Mutating a nanobody against a Bdellovibrio tetraphosphatase

The starting design was a 113-residue nanobody modelled against the asymmetrical bis(5'-nucleosyl)-tetraphosphatase from Bdellovibrio, where it sat across a patch of strands and loops.

Target sequence: MKSNVLSAGVIPFLNEKPLRFLLLRSYNYWDFPKGEVEEGEDPFLAAQRELKEETGLEPYKFPFKKEFIETEPYGKGKVARYYIAEMNTDKVVLGINEELGRPEHQQYKWMTYEEALEVTVPRLQRVLKWVNAKLS

Starting nanobody: DVQLVESGGGLVQPGGSLRLSCAASESIFRGYSMAWYRQGPGEQRELVAVISSGGGTSYADSVKGRFTISRDNAKNMVYLLMSNLRPEDTAVYYCNRIGSKPWGQGTQVTVSS

A model of the two together, with the target as the first chain:
């Protein structure tokens, strides 16, 4: 089995007061839009592809270009890489997972920083703290 | 397009130790998680250890407690300290950034039985 898996994702935000971040829920687990980087695929483009597939959104702009944070290793050595993107719409259409025949995520929410910290695991709380510092 | 250079391999007796080194350019190293992989004769390449830019680590079950990955961010170096080596650790060892190509030449580790 392969044990080297990079996932890439986008931290989507709305430039409002307070800032709001898009999170997606699968079961009781909240995360940003992300997915596995395919062989030969640029991770920055993979993050955008996953955003589009999972939410229908496209980035309005990348205020920090290709700057990123990677999570600590988790599972069997997986790492997730996240880029920050500003959105100009809050309209989300949850994507259908064709293998499941239903949405992979049951819910989405535009959360404040504090709300997101309350529902995310420590691995993502570190990401949230980083993005909050970048946007402040 | 930027190469990593692995070194420190060699022939060692079972129970012995080796320290592998990996020199990388700043552009491939800075901010990225780095990993050691290995490929034994006739085997698929497998992940051995991962280290994040912040120093968090993960190990394959087969090497836990025997191998230690570390990094020196100032020198753009990654290390793999291998202890209590076994014949099944015989492989070419590769260092790379997670999700990256191309692969370097690797460094051969041979544990004689």
């Amino acid at each position: 089995m392969k044990s080297n898996v990079l996932s890439a994702g986008v931290i989507p935000f709305l430039n409002e007061k307070p800032l709001r971040f898009l999170l997606l829920r699968s079961y009781n687990y909240w995360d940003f839009p992300k997915g596995e980087v395919e062989e030969g695929e640029d991770p920055f483009l993979a993050a955008q592809r996953e955003l589009k597939e999972e939410t229908g959104l496209e980035p309005y702009k990348f205020p920090f270009k290709k700057e990123f944070i990677e999570t600590e290793p988790y599972g069997k050595g997986k790492v997730a890489r996240y880029y920050i993107a500003e959105m100009n719409t809050d309209k989300v259409v949850l994507g259908i997972n064709e293998e499941l025949g239903r949405p992979e995520h049951q819910q989405y929410k535009w959360m404040t920083y504090e709300e997101a910290l309350e529902v995310t695991v420590p691995r993502l709380q570190r990401v949230l703290k980083w993005v909050n510092a970048k946007l402040s | 397009d930027v190469q990593l250079v692995e070194s420190g391999g060699g022939l060692v007796q079972p129970g012995g130790s080796l320290r592998l080194s990996c020199a990388a350019s700043e552009s491939i190293f800075r901010g990225y998680s780095m990993a050691w992989y290995r490929q034994g004769p006739g085997e698929q390449r497998e992940l051995v250890a991962v280290i994040s830019s912040g120093g968090g680590t993960s190990y394959a079950d087969s090497v836990k407690g025997r191998f230690t990955i570390s990094r020196d961010n100032a020198k753009n170096m990654v290390y793999l300290l291998m202890s209590n080596l076994r014949p099944e650790d015989t492989a070419v060892y590769y260092c790379n950034r997670i999700g990256s190509k191309p692969w370097g030449q690797g460094t051969q580790v041979t544990v004689s039985s």

Numbering runs sequentially along each chain and follows no antibody scheme. In the binder's CDR1, Tyr32 lay against target Phe68 and Arg81, while Ser33 hydrogen-bonded to Glu70. In CDR2, Ser52 and the Gly56 backbone hydrogen-bonded to target Glu72, Val50 rested on Pro73 and Gly77, and Ser58 also met Pro73. In CDR3, Ile98 leaned on target Leu6, and Lys101 formed a salt bridge with Glu39.

All structures and outcomes here were computed, and none was checked by experiment. Each step mutated the working design, meaning the best so far, and was compared with it.

1. G55N replaced a CDR2 glycine that only grazed target Glu72. Checked in silico, it looked like an upgrade and was kept. Asn55 made the same marginal contact, so the interface offered no clear explanation for the gain.

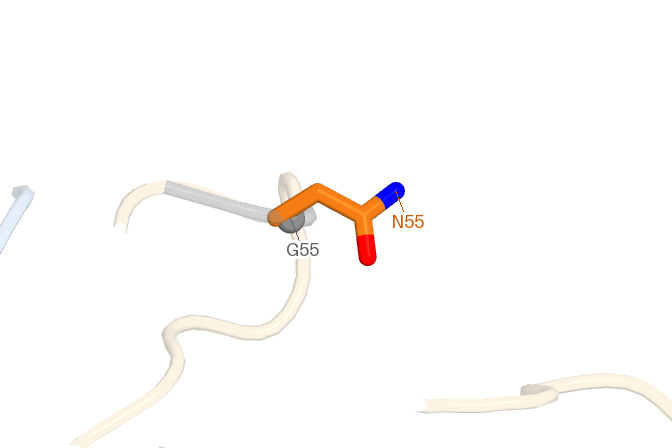
G55N is shown with the old side chain gray and the new one orange; target residues, blue in the close-ups, are too distant to be drawn here. Each close-up shows one of several predicted models, with close polar atoms joined by dashes; a bond that most other predictions lack is treated as absent in the text.

2. G56V changed the next glycine, whose backbone hydrogen-bonded to target Glu72. The model suggested much lower affinity than before, and Gly56 stayed. The variant could not be placed reliably on the target. Glycine allows backbone angles that valine resists, so the loop may have needed that freedom to reach Glu72.

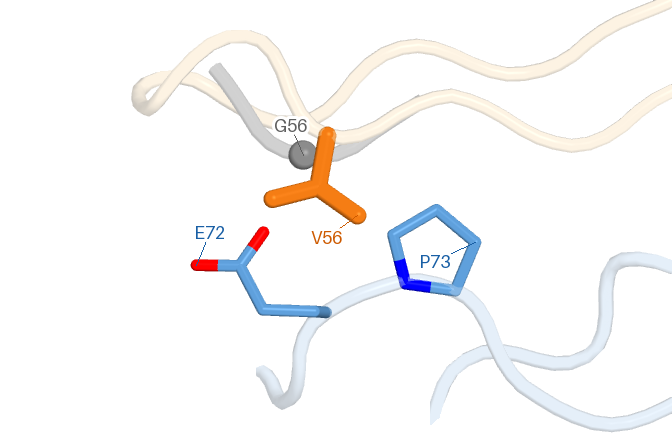
G56V is shown with target Glu72 and Pro73.

3. S58G removed a CDR2 side chain that rested on target Pro73 and hydrogen-bonded to the Gly77 backbone. With this mutation, predicted binding weakened sharply, and it was dropped. Gly58 only skimmed those residues. Contacts shifted elsewhere too: binder Leu47 gained target Val5, for example, while binder Tyr32 lost Arg81 and Ser33 lost Val79. The serine had probably helped seat the nanobody against this loop.

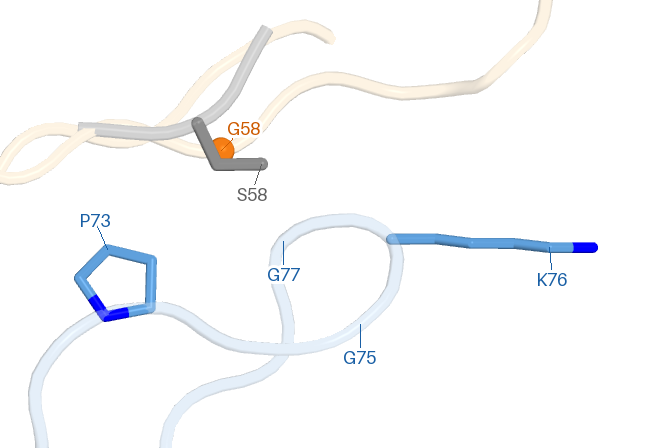
S58G is shown with target Pro73, Gly75, Lys76 and Gly77.

4. S52V replaced the CDR2 serine that lay against target Glu72 and hydrogen-bonded to it. With valine installed, the nanobody was predicted to be a far inferior binder, so Ser52 remained. No dependable binding arrangement emerged. Valine has no hydroxyl to offer a carboxylate, and its branching may also have crowded the site.

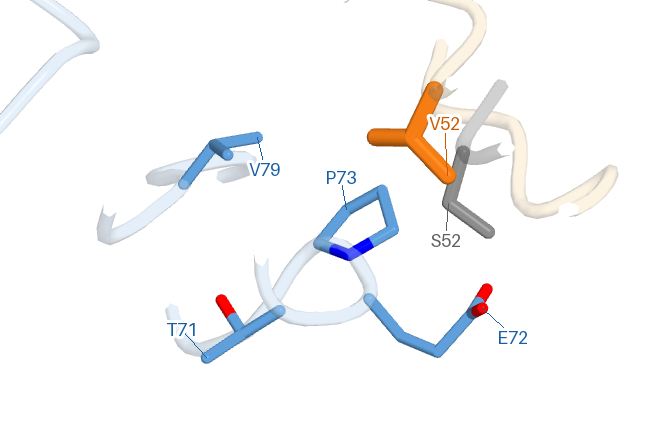
S52V is shown with target Thr71, Glu72, Pro73 and Val79.

5. S33H and G54E came together. Binder Ser33 hydrogen-bonded to target Glu70 through both backbone and side chain and touched Val79, while Gly54 in CDR2 brushed Glu72. The computed binding verdict was strongly unfavorable, and neither was kept. The complex became uncertain. Histidine may have been too large, or the new glutamate may have repelled Glu72, but the effects were not separated.

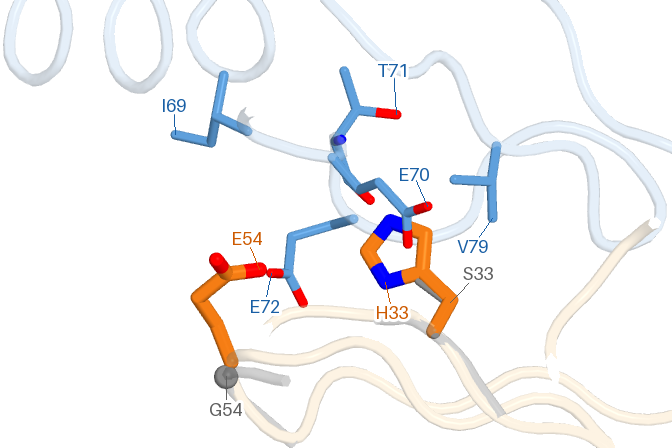
S33H and G54E are overlaid on the earlier pose, with target Glu70, Glu72 and Val79.

6. V50W and T57W put tryptophans into CDR2, where Val50 sat against target Pro73 and Thr57 scarcely reached it. In silico, the pair looked like a major downgrade and was discarded. The model found no convincing placement. So much added bulk may not have fitted, though either mutation could have been responsible.

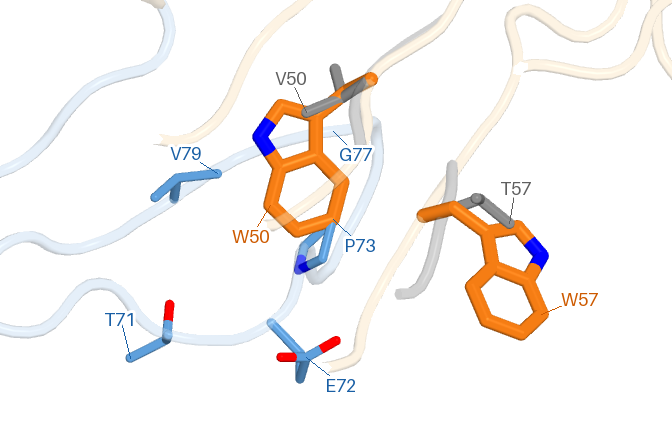
V50W and T57W are overlaid on the earlier pose, with target Glu72, Pro73, Gly77 and Val79.

7. S58W enlarged the serine that contacted target Pro73 and the Gly77 backbone. The model suggested higher affinity than before, and Trp58 joined the working design. It lay across target Pro73, Lys76 and Gly77 and hydrogen-bonded to the Gly75 backbone. A broad ring plausibly suited this loop, since proline offers a nonpolar face and glycines leave the backbone accessible. That also fitted the loss seen when the side chain was removed.

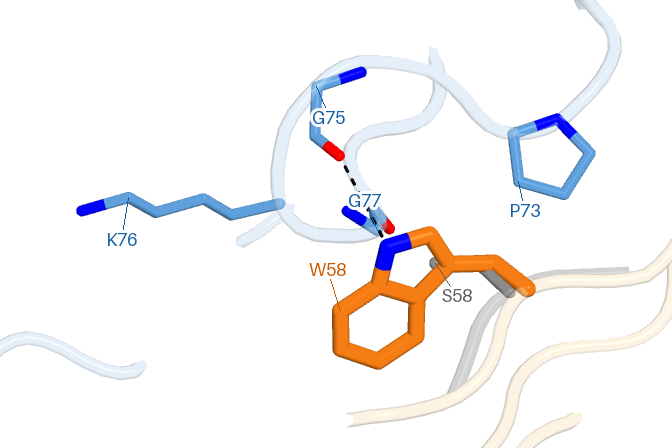
S58W is shown with target Pro73, Gly75, Lys76 and Gly77.

8. V50I and I98V lengthened one hydrophobic side chain and shortened another. Binder Val50 touched target Pro73, while Ile98 met target Val5 and Leu6 and hydrogen-bonded through its backbone to Arg81. With the pair, predicted binding improved, and both were carried forward. Ile50 reached Pro73, Gly77 and Val79, and Val98 kept its predecessor's contacts while adding Val79. A closer fit around that strand residue was a plausible cause, but neither mutation could be credited alone.

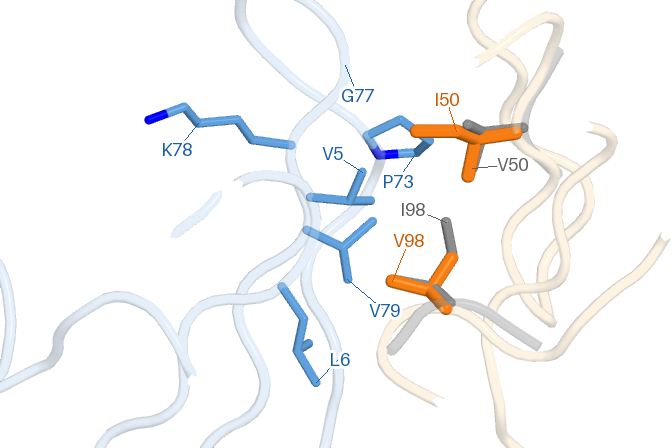
V50I and I98V are shown with target Val5, Leu6, Pro73, Gly77 and Val79.

9. Y32F and S52E altered the CDR1 tyrosine lying on target Phe68 and Arg81 and the serine bonded to target Glu72. With both installed, the nanobody was expected to be a much poorer binder, and they were set aside. Its position on the target was unresolved. Replacing the hydroxyl with an acid beside Glu72 seemed the likelier problem, given step 4, although Y32F was not tested alone.

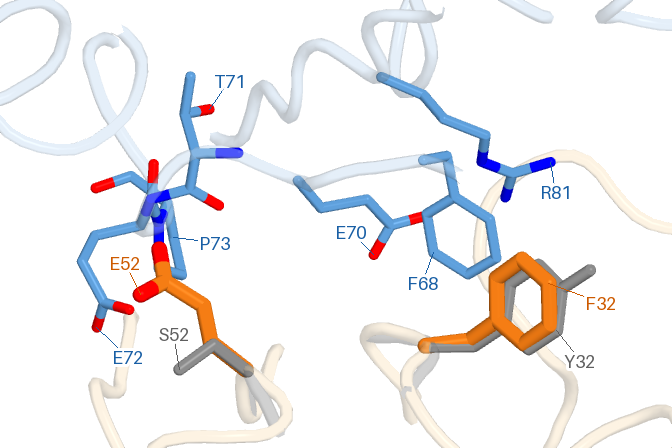
Y32F and S52E are overlaid on the earlier pose, with target Phe68, Glu70, Glu72 and Arg81.

10. G99S added a side chain to a CDR3 glycine in faint contact with target Leu6. The predicted binding verdict was unfavorable, so Gly99 stayed. Ser99 hydrogen-bonded to target Asn4 and the Leu6 backbone and pressed against Leu6. However, binder Val98 lost its backbone bond to target Arg81, and binder Arg97 no longer lay near that arginine. The new bonds apparently came at the cost of a better loop position.

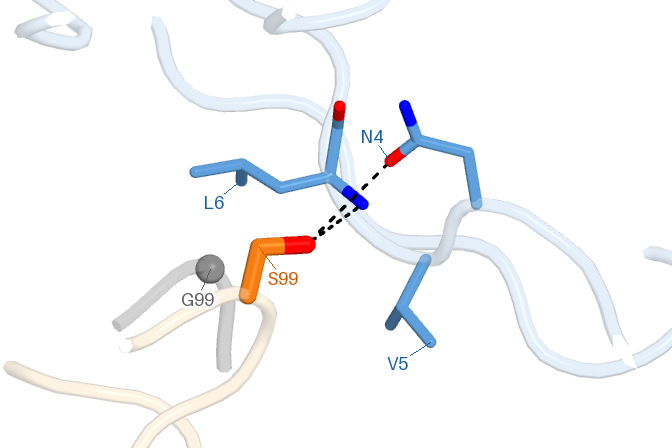
G99S is shown with target Asn4, Val5 and Leu6.

11. R30K and W58S changed a CDR1 arginine that grazed target Phe68 and the tryptophan covering the target loop from Pro73 to Gly77. Checked computationally, this looked like a large downgrade and was not kept. Lys30 had no consistent partner, and Ser58 only brushed Pro73 and Gly77. Binder Leu47 also lost target Gly77, and Ile50 lost Val79. Removing the ring probably contributed, though this step alone could not apportion the loss.

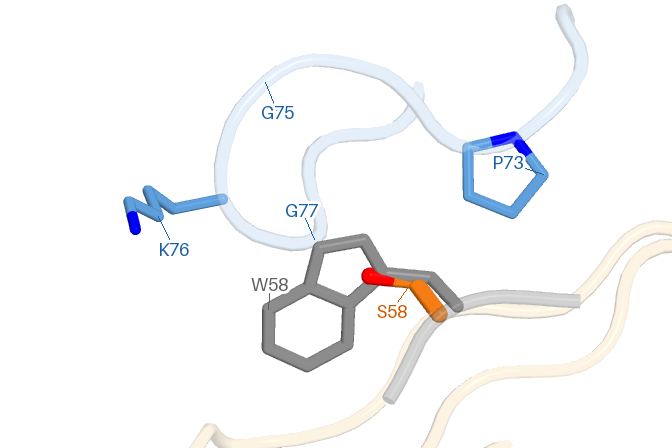
W58S is shown with target Pro73, Gly75, Lys76 and Gly77.

12. S52A and V98T removed the hydroxyl bonded to target Glu72 and added one where binder Val98 met target Val5, Leu6, Val79 and Arg81. The model put affinity far lower than before, and both were rejected. Ala52 rested on target Pro73, while Thr98 retained only Val5. Binder Ile50 lost Val79, and the Lys101 salt bridge to target Glu39 disappeared. Either the missing hydrogen bond or a polar group in a hydrophobic patch could have been responsible.

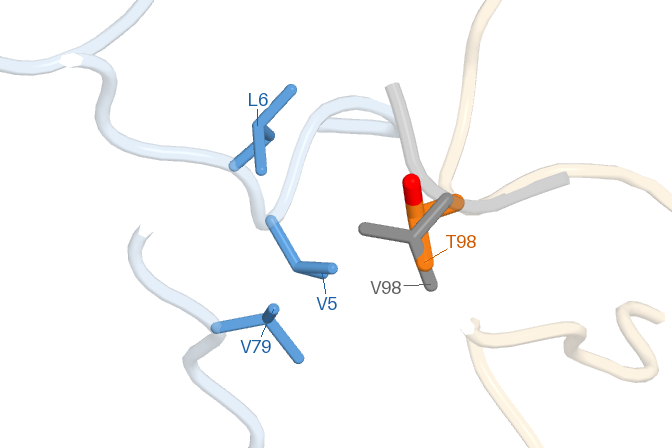
V98T is shown with target Val5, Leu6 and Val79.

13. W58S, now alone, removed the ring that covered target Pro73, Lys76 and Gly77 and bonded to Gly75. With this reversal, modelled binding weakened, so Trp58 remained. Ser58 contacted only Pro73, and binder Leu47 again lost Gly77, supporting the value of broad coverage here. The setback was milder than in step 11, suggesting that R30K had added a cost there which the faint contact of Arg30 did not explain.

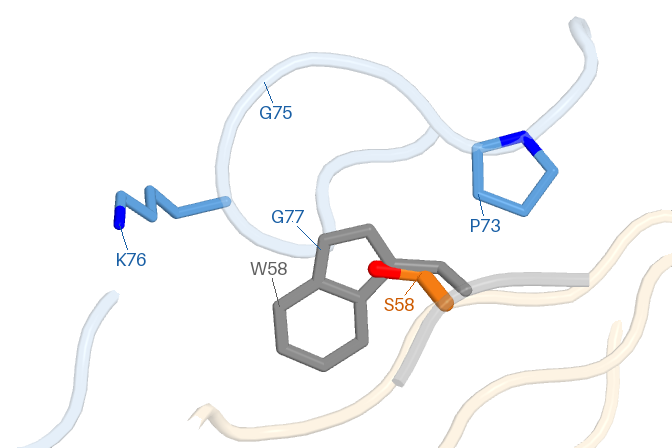
W58S is shown beside target Pro73, Gly75, Lys76 and Gly77.

14. S33L replaced the CDR1 serine that hydrogen-bonded to target Glu70 and touched Val79. With leucine installed, the nanobody was predicted to be a far inferior binder, and Ser33 was retained. No reliable complex was obtained. As with the histidine variant in step 5, a larger side chain may have crowded a site suited to a small hydrogen-bond donor.

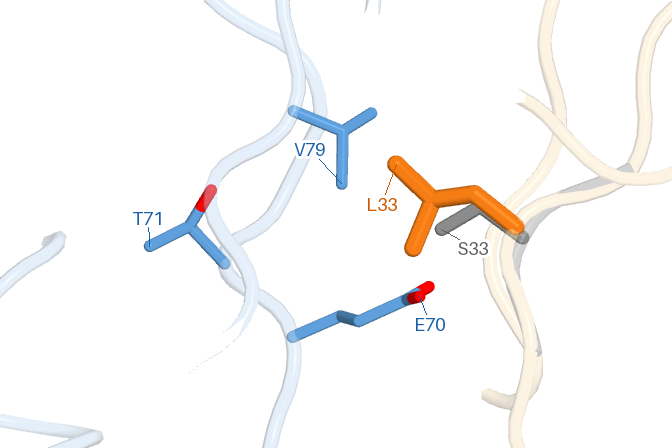
S33L is overlaid on the earlier pose, with target Glu70, Thr71 and Val79.

15. I50A and R97E trimmed the isoleucine touching target Pro73, Gly77 and Val79 and reversed the charge of a CDR3 arginine near target Arg81. The computed binding verdict was strongly unfavorable, leaving the working design unchanged. The model could not settle on an orientation. Alanine may have left a hydrophobic gap, but the charge reversal could equally have mattered.

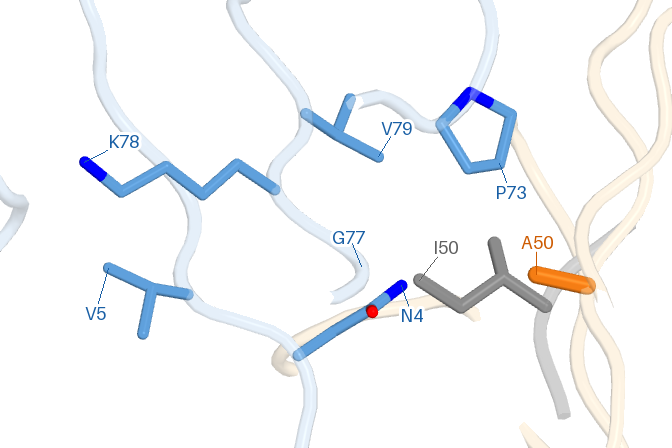
I50A is shown with target Val5, Pro73, Gly77 and Val79.

16. G99I and K101N changed the CDR3 glycine grazing target Leu6 and the lysine paired with target Glu39. In silico, this looked like a steep downgrade, and neither was adopted. Ile99 met target Leu6 and Pro43, while Asn101 lacked the salt bridge and only skimmed Gly40. As in step 10, binder Val98 lost its backbone bond to target Arg81. A displaced loop, the missing charge pair or both may have been at fault.

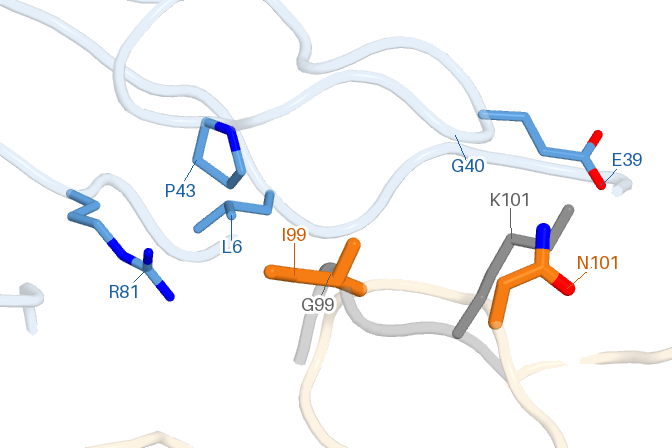
G99I and K101N are shown with target Leu6, Glu39, Gly40, Pro43 and Arg81.

17. R97D put an acid in place of the binder arginine that sat near the like charge of target Arg81. The model suggested much lower affinity, so Arg97 stayed. Although opposite charges might have attracted, no trustworthy pose emerged, and the target contacts did not explain why. Arg97 may have supported the shape of CDR3, which would also fit the R97E variant in step 15.

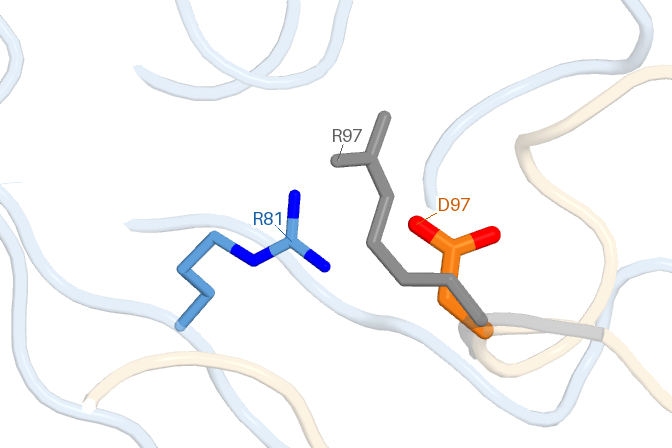
R97D is overlaid on the earlier pose, with target Arg81.

The best design overall came from step 8 and carried V50I, G55N, S58W and I98V. It was predicted to bind far better than the start, with a confidently modelled interface.

Final nanobody: DVQLVESGGGLVQPGGSLRLSCAASESIFRGYSMAWYRQGPGEQRELVAIISSGNGTWYADSVKGRFTISRDNAKNMVYLLMSNLRPEDTAVYYCNRVGSKPWGQGTQVTVSS

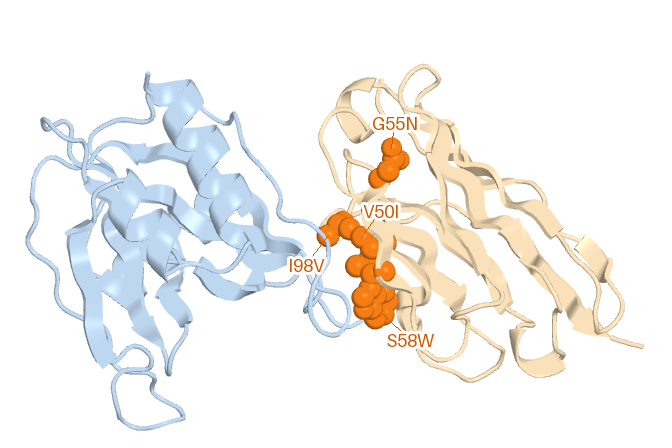
The final complex is shown with the target pale blue, the binder pale orange and the side chains that differ from the start as orange spheres.

Against this target, the predictions favored small hydrogen-bonding residues opposite the loop acids: binder Ser33 at Glu70, and Ser52 and the Gly56 backbone at Glu72. Next to these, they favored broad nonpolar coverage, with binder Trp58 across the Pro73 to Gly77 loop and medium-sized branched side chains, Ile50 and Val98, over target Val79 and its neighbours. Asparagine was preferred to glycine at binder position 55 for no evident contact reason.

Around that core, binder Tyr32 lay on target Phe68 and Arg81, and Lys101 supplied a positive charge for Glu39. The framework took part too, with Tyr37 on target Met1 and Leu47 on target Val5 and Gly77.

The predictions argued against replacing the binder's serines at 33 and 52 with larger residues, adding side chains at Gly56 or Gly99, shrinking Trp58, or making position 97 acidic. Tryptophan or alanine at 50, threonine at 98 and the loss of Lys101 were also suspect, though each appeared only in a double mutant. Extra local contacts were disfavored where they came at the expense of the CDR3 backbone bond to target Arg81.